# A helical minibinder against Immunity protein 51

The site on Immunity protein 51 from Flammeovirga poses a mixed chemical problem. Aromatic side chains, which suit greasy partners, lie among loops rich in glutamate and aspartate, which are costly to bury without a hydrogen bond or a countercharge. A binder has to accommodate both.

Target sequence: MENTYPFKVDFENLTFVAEIESSNLFSNYFPLFAKYQYEGNGYAWEGLIVQIIEKKNQELLNYISFDPEAGCFYAKCSNAEILNEVLQIIVPAFSNLEVLEDYIQNADRERIDD

Starting binder, 70 residues: QQLLEEERRERKEKFLENSREFMEEMGFDEDDIEDLIELMEGLGHDSEGRREAWRIFNRAVYEKLQEQQQ

Co-folded model of the target and the binder:
């Protein structure tokens, strides 16, 4: 797994993290969230990511622990194989803003507590 | 779940630094930047204070982005 943008991945601790408060991630992603009335914080990222994984491979959610904050998305996987599978789903979803926008438009807003 | 007070404070300080830097890059007036940072700094560094600081920041930046697109 060579390119995991926007996520910083740690295979020793089994975490994937997005520092949403950084200039780069804010500039690249916040406008899209705001277009659809999301706060664009770590809770919005969590809610969207949960629903993306749900649509692609819902069982993976049993092996992920989320701990977001306002300025940062945090998650930890049970093992490296789960982490790899999760990244295979969410990295493509975030690497193309047209794809991400489709997920945002189809998300259940009521299930996201941002 | 209890988070360390020191960790929360450090995260807020990093957020304020990143926010200031970002607003400078976008061309905000320096007086406006100082006013916004002061407002955000005056909020707590617990979850609710961080959410409100984020809201203040994102509304200012989003409004600026809309102006630049016009």
């Amino acid at each position: 797994m060579e390119n995991t943008y926007p996520f910083k991945v740690d295979f020793e601790n089994l975490t994937f993290v997005a520092e949403i408060e950084s200039s780069n991630l804010f500039s690249n992603y916040f406008p899209l969230f705001a277009k659809y009335q999301y706060e664009g914080n770590g809770y919005a990222w969590e809610g969207l990511i949960v629903q993306i994984i749900e649509k692609k491979n819902q069982e993976l959610l049993n092996y992920i622990s989320f701990d977001p904050e306002a300025g940062c998305f945090y998650a930890k996987c049970s093992n490296a194989e789960i982490l790899n599978e999760v990244l295979q789903i969410i990295v493509p979803a975030f690497s193309n803003l047209e794809v991400l926008e489709d997920y945002i438009q189809n998300a259940d807003r009521e299930r996201i507590d941002d | 779940q209890q988070l360390l007070e020191e960790e929360r404070r450090e995260r807020k300080e990093k957020f304020l630094e990143n926010s200031r830097e970002f607003m400078e890059e976008m061309g905000f007036d320096e007086d406006d930047i100082e006013d916004l940072i002061e407002l955000m700094e005056g909020l707590g560094h617990d979850s609710e204070g961080r959410r409100e600081a984020w809201r203040i920041f994102n509304r200012a930046v989003y409004e600026k982005l809309q102006e630049q697109q016009q």

All structures here are predicted, and every effect on binding is computed from them, not measured.

The binder starts with helices 1 and 3 facing the site. Its Trp54 lies among the target's Glu21, Phe26, Phe30, Gly40, Asn41, Ala70 and Gly71, while its Arg11, Arg50 and Arg55 pair with target glutamates. Each mutant is made from the best design so far, called the incumbent, and compared with it.

## The Tyr43 side of the site

With glutamate in place of the binder's Asn18 and glycine in place of Arg51, predicted affinity decreases. Asn18, on helix 1, only grazes the target's Glu21 and Ser22, while Arg51, on helix 3, rests against the target's Tyr43. The mutant has no reliable pose from which to read new contacts. Glutamate could repel Glu21, and glycine removes a side chain and tends to loosen helices, so either may be responsible.

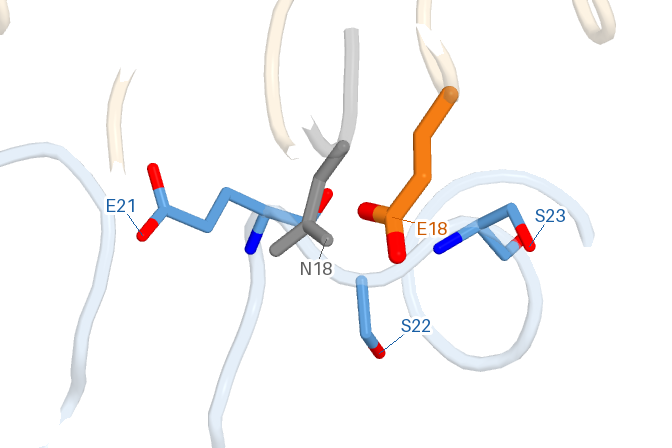
Glutamate in place of Asn18 near the target's Glu21, Ser22 and Ser23, with the old side chain gray, the new one orange and target residues blue. Only one of the repeated predictions is pictured each time, with dashes for its possible hydrogen bonds; some don't hold up in repeat predictions, and the text doesn't count them.

Tyrosine in place of Arg51, on its own, is predicted to be damaging. The binding mode becomes uncertain, although a ring might seem a natural partner for the target's Tyr43. This position probably prefers a flexible, positive side chain, given the acidic residues nearby. The starting design remains the incumbent.

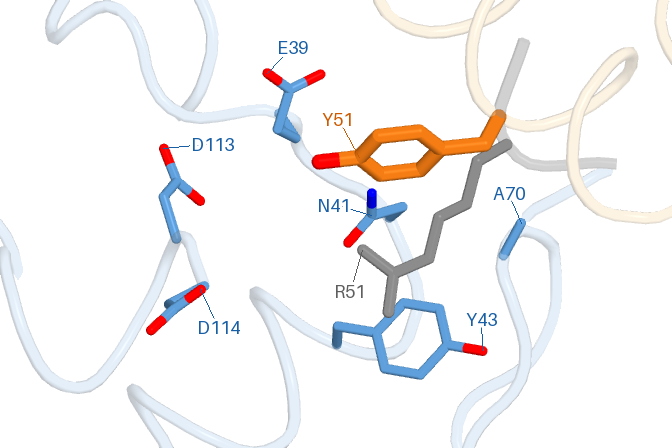
Tyrosine in place of Arg51, with the target's Tyr43, Asp113 and Asp114.

## The central pocket and its rim

Predicted affinity rises with methionine in place of Trp54 and alanine in place of Glu63, both on helix 3. Met54 keeps only the target's Asn41 and Ala70 from tryptophan's broad set of partners, and position 63 has no lasting contact before or after. Meanwhile the binder's Arg51 gains packing on the target's Ala70 and hydrogen bonds to the backbone of Asp113 and Asp114. These may offset the lost packing, but neither mutation can be credited separately. Both pass into the new incumbent.

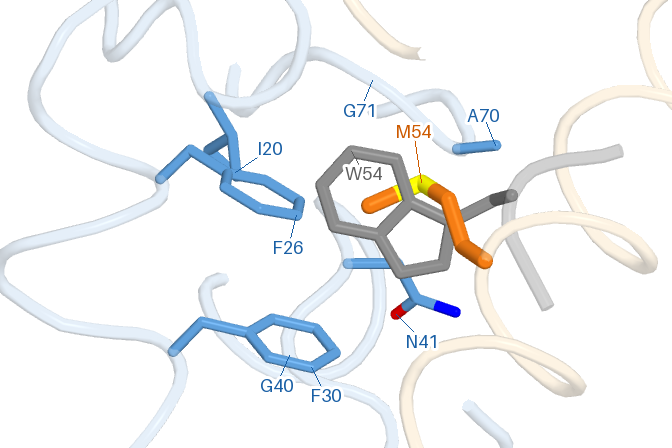
Methionine in place of Trp54, among the target's Phe26, Phe30, Asn41 and Ala70.

The next mutant has tryptophan in place of Met54 and methionine in place of Leu65, and predicted binding is weaker. Trp54 fills the pocket again and hydrogen-bonds to the backbone of the target's Glu39. Met65 reaches the target's Phe26, whereas leucine only brushed Pro31, Ala34 and Lys35. However, the pose shifts: the binder's Arg11 gains a salt bridge to the target's Asp67, but its Lys14 leaves the target's Ser22 and its Phe15 leaves Phe26. Extra local packing apparently does not guarantee a better overall fit.

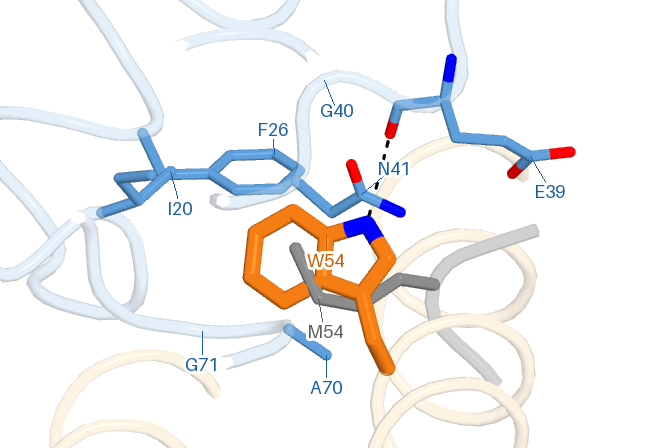
Tryptophan in place of Met54, with the target's Ile20, Phe26, Glu39 and Ala70.

Threonine in place of Phe22, together with lysine in place of Asn58, makes predicted affinity fall sharply. In the incumbent, Phe22 on helix 1 covers the target's Ser27 and Pro31, while Asn58 on helix 3 touches Phe30 and Glu39 and hydrogen-bonds to the backbone of Tyr38. No dependable pose emerges. Disturbing both supports at once may be too much for this arrangement.

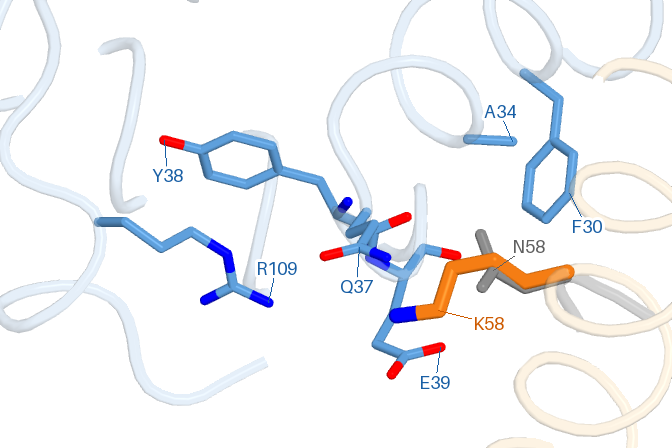
Lysine in place of Asn58, laid onto the incumbent's pose near the target's Phe30, Tyr38 and Glu39.

Lysine in place of both Arg51 and Asn58 gives much weaker predicted binding. Again the binder cannot be placed with confidence. Lysine keeps arginine's charge but has fewer hydrogen-bond donors, so the links to the target's Asp113 and Asp114 may suffer along with Asn58's bond to Tyr38. Lys58 is common to this mutant and the preceding one, but neither isolates it.

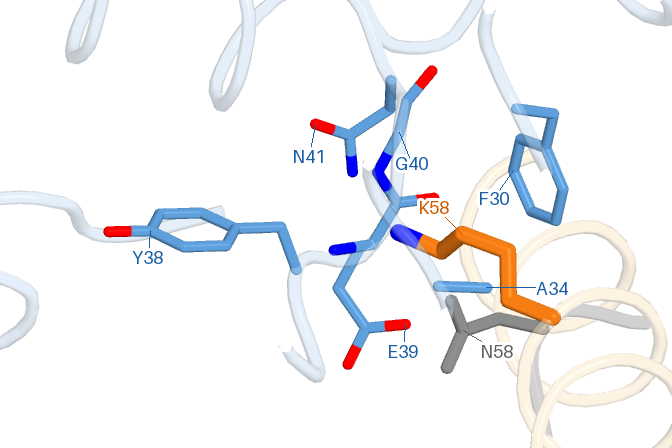
Lysine in place of Asn58, overlaid on the incumbent's pose beside the target's Phe30, Tyr38, Glu39 and Gly40.

When lysine in place of Arg51 is paired with tryptophan in place of Met54, predicted affinity decreases. Lys51 holds the target's Tyr43 and the backbone of Asp113, but lets go of Ala70 and Asp114. Trp54 regains broad packing, yet the binder's Lys14 and Phe15 again lose their contacts, and its Asn18 loses a hydrogen bond to the backbone of the target's Glu21. The large ring may be hard to fit without resettling helix 1. The Met54 design stays the incumbent.

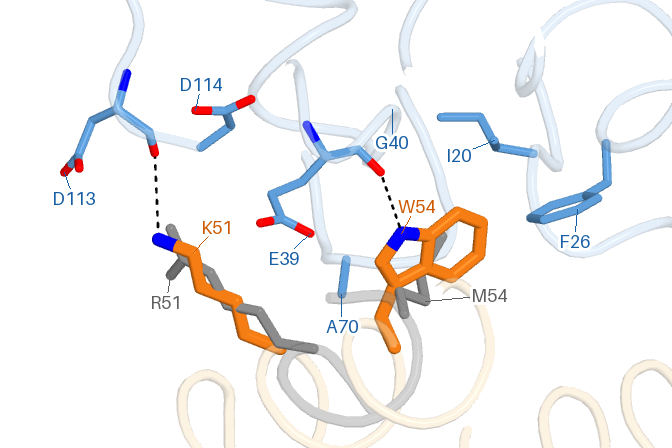
Lysine in place of Arg51 and tryptophan in place of Met54, with the target's Phe26, Glu39, Asp113 and Asp114.

The combination of threonine in place of Phe22 and tryptophan in place of Met54 is predicted to be advantageous. The pose shifts, and Thr22 trades phenylalanine's contacts with the target's Ser27 and Pro31 for packing on Ser23 and a hydrogen bond to the backbone of Glu21. Trp54 spans the pocket, including the target's Phe26 and Phe30, and bonds to the backbone of Glu39. The same helix 1 contacts are lost as before, but the binder's Phe15 finds the target's Gly71, and its Arg11 engages Asp67 and Glu69. A small polar residue at 22 plausibly suits the pose that tryptophan favors. Both mutations are kept, and the gain belongs to the pair.

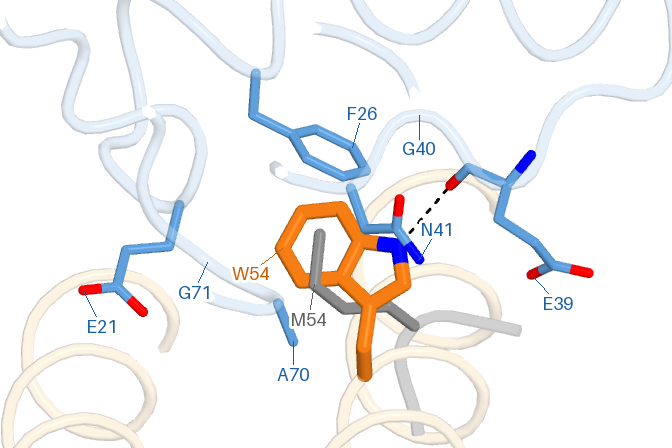
Tryptophan in place of Met54, surrounded by the target's Glu21, Phe26, Glu39, Asn41 and Ala70.

## Polar contacts on helices 1 and 3

Predicted affinity falls steeply with methionine in place of Asn18 and arginine in place of Glu25. In the incumbent, these helix 1 residues hydrogen-bond to the target's Glu21 and Ser23, respectively. The mutant has no trustworthy pose. Methionine cannot replace the amide's bond, and arginine turns an acceptor into a bulkier donor, so either could be the cause.

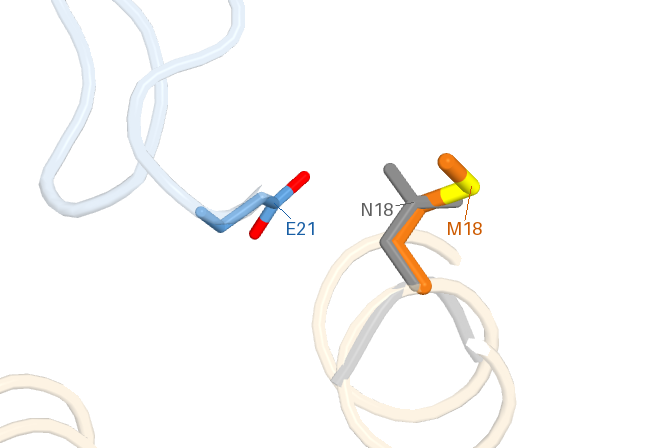
Methionine in place of Asn18, laid onto the incumbent's pose beside the target's Glu21.

A mutant with lysine in place of Arg11 and leucine in place of Arg51 binds far more weakly in the prediction. Arg11 had bridged the target's Asp67 and Glu69, and Arg51 had combined packing on Tyr43 with backbone bonds and a salt bridge to Asp113. No clear binding mode survives. Leucine can make none of those polar contacts, and lysine may span two carboxylates less well, though the effects cannot be separated.

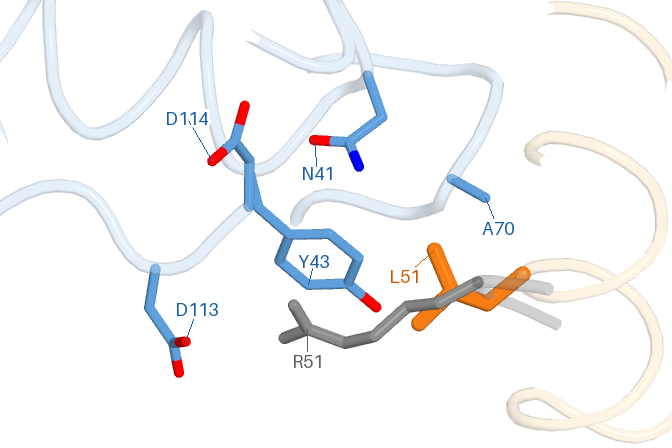
Leucine in place of Arg51, near the target's Tyr43, Asp113 and Asp114.

## Nonpolar contacts along helix 3

Threonine in place of Met26 with glutamate in place of Trp54 is predicted to be severely damaging. The binder's Met26 only skims the target's Ser23, whereas Trp54 fills the central pocket. The new pose is unresolved. Glutamate is the likelier cause, since it would put a negative charge in a partly greasy hollow bordered by acids.

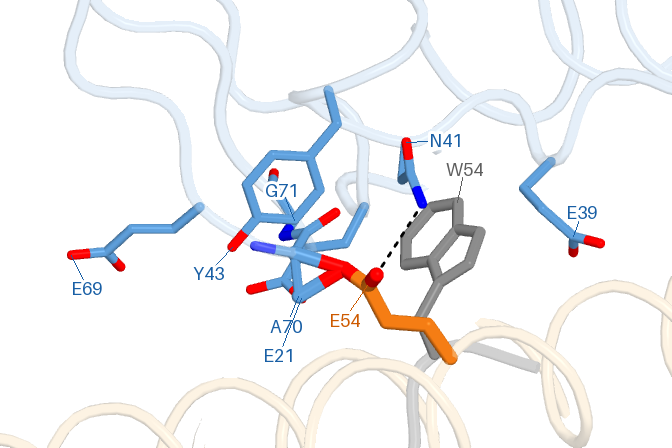
Glutamate in place of Trp54, with the target's Glu21, Glu39, Glu69 and Ala70.

Asparagine in place of Leu65 is enough to make predicted affinity decrease greatly. Leucine packs only against the target's Ser27, and that modest contact does not explain the loss of a credible pose. Asparagine is polar and a poor helix former, so it may also unsettle this end of helix 3.

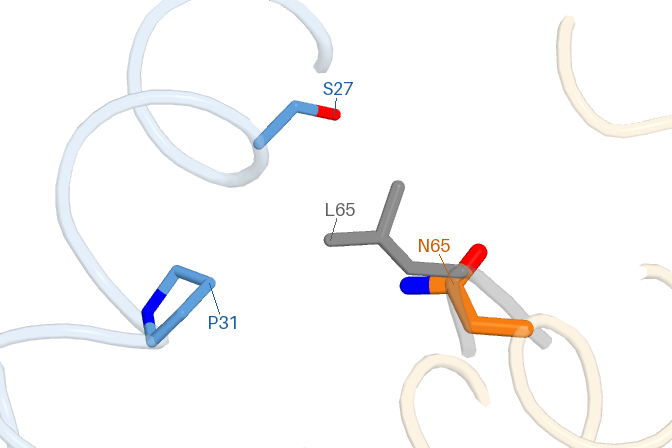
Asparagine in place of Leu65, beside the target's Ser27 and Pro31.

With lysine in place of Asn58 as the sole mutation, predicted affinity increases. Lys58 keeps asparagine's packing on the target's Phe26 and Phe30 and exchanges a hydrogen bond to the backbone of Glu39 for a salt bridge with its side chain. The binder's Arg55 loses some packing on Glu39 but keeps its own salt bridge. Lysine's carbon chain and charged tip appear to suit this boundary between rings and acid. Its earlier appearances came with a second mutation and Met54 in the pocket, so the benefit likely depends on context. This mutant becomes the incumbent.

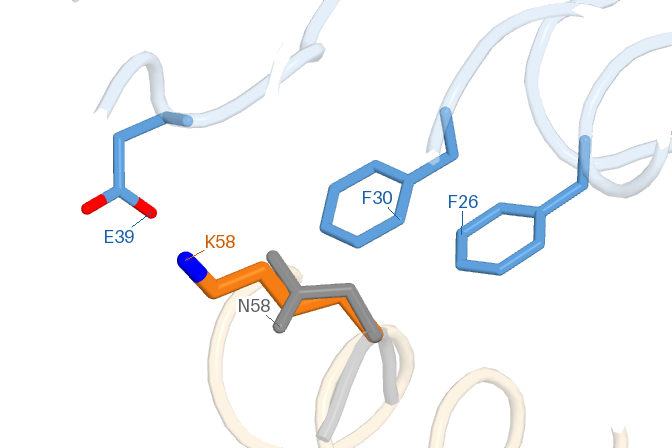
Lysine in place of Asn58, with the target's Phe26, Phe30 and Glu39.

## The outer surface and the Asp113 edge

Valine in place of Lys14 leaves predicted affinity essentially unchanged. Neither side chain makes lasting contact with the target in this pose, which probably explains the indifference. Lys14 stays.

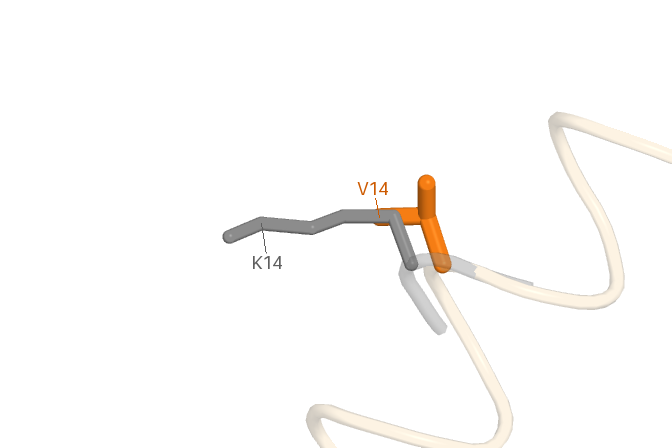
Valine in place of Lys14, with no target residue close enough to be drawn.

Glutamine in place of Glu30 and lysine in place of Arg51 are predicted to be tolerated, without a gain. The binder's position 30, on helix 2, has no steady partner either way. Lys51 retains packing on the target's Tyr43 and both the salt bridge and backbone bond to Asp113, and it packs on Asp114 instead of bonding to it. Keeping the charge seems sufficient here, and the incumbent stands.

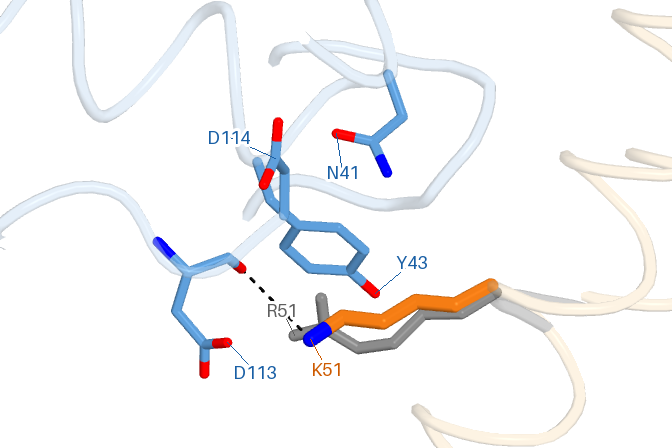
Lysine in place of Arg51, with the target's Asn41, Tyr43, Asp113 and Asp114.

With lysine in place of both Leu4 and Arg51, predicted binding is about the same. Position 4 on helix 1 makes no stable target contact before or after, and Lys51 repeats the interactions just described. Neither mutation is kept.

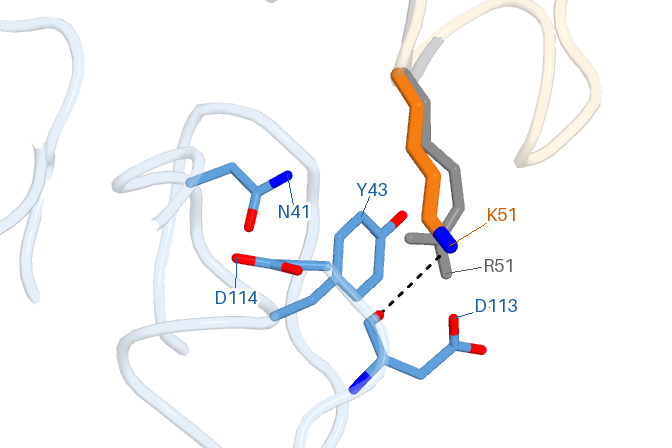
Lysine in place of Arg51, near the target's Tyr43, Asp113 and Asp114.

## The resulting interface

The best design has threonine in place of Phe22, lysine in place of Asn58 and alanine in place of Glu63. Its interface is modelled with confidence, and predicted binding is much stronger than at the start.

Its sequence: QQLLEEERRERKEKFLENSRETMEEMGFDEDDIEDLIELMEGLGHDSEGRREAWRIFKRAVYAKLQEQQQ

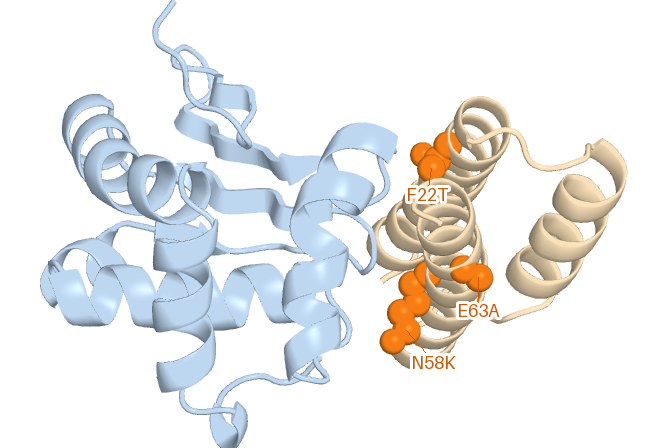
The whole complex, with the target pale blue, the binder pale orange and side chains that differ from the start as orange spheres.

The predictions favor a nonpolar center bordered by positive charge. At binder position 54 that means tryptophan when paired with Thr22, although methionine does better in the mutants retaining Phe22. The binder's Phe57, Val61 and Tyr62 add cover over the target's Phe26, and Leu65 is best kept nonpolar.

Around this center, the favored design sets Arg11 against the target's Asp67 and Glu69, Arg50 against Glu69, and Arg55 and Lys58 against Glu39. Position 51 calls for a long cation reaching the target's Tyr43 and Asp113, with lysine matching arginine only in the improved background. On helix 1, Phe15 packs on the target's Glu21 and Gly71, while polar Asn18, Thr22 and Glu25 hydrogen-bond to Glu21 and Ser23.

The predictions argue against an uncharged residue at 51 or asparagine at 65 and, less directly, against an acid at 54 or replacing Asn18 and Glu25 together. They also favor judging each side chain in its current pose, because the same mutation can accompany a loss in one design and a gain in another.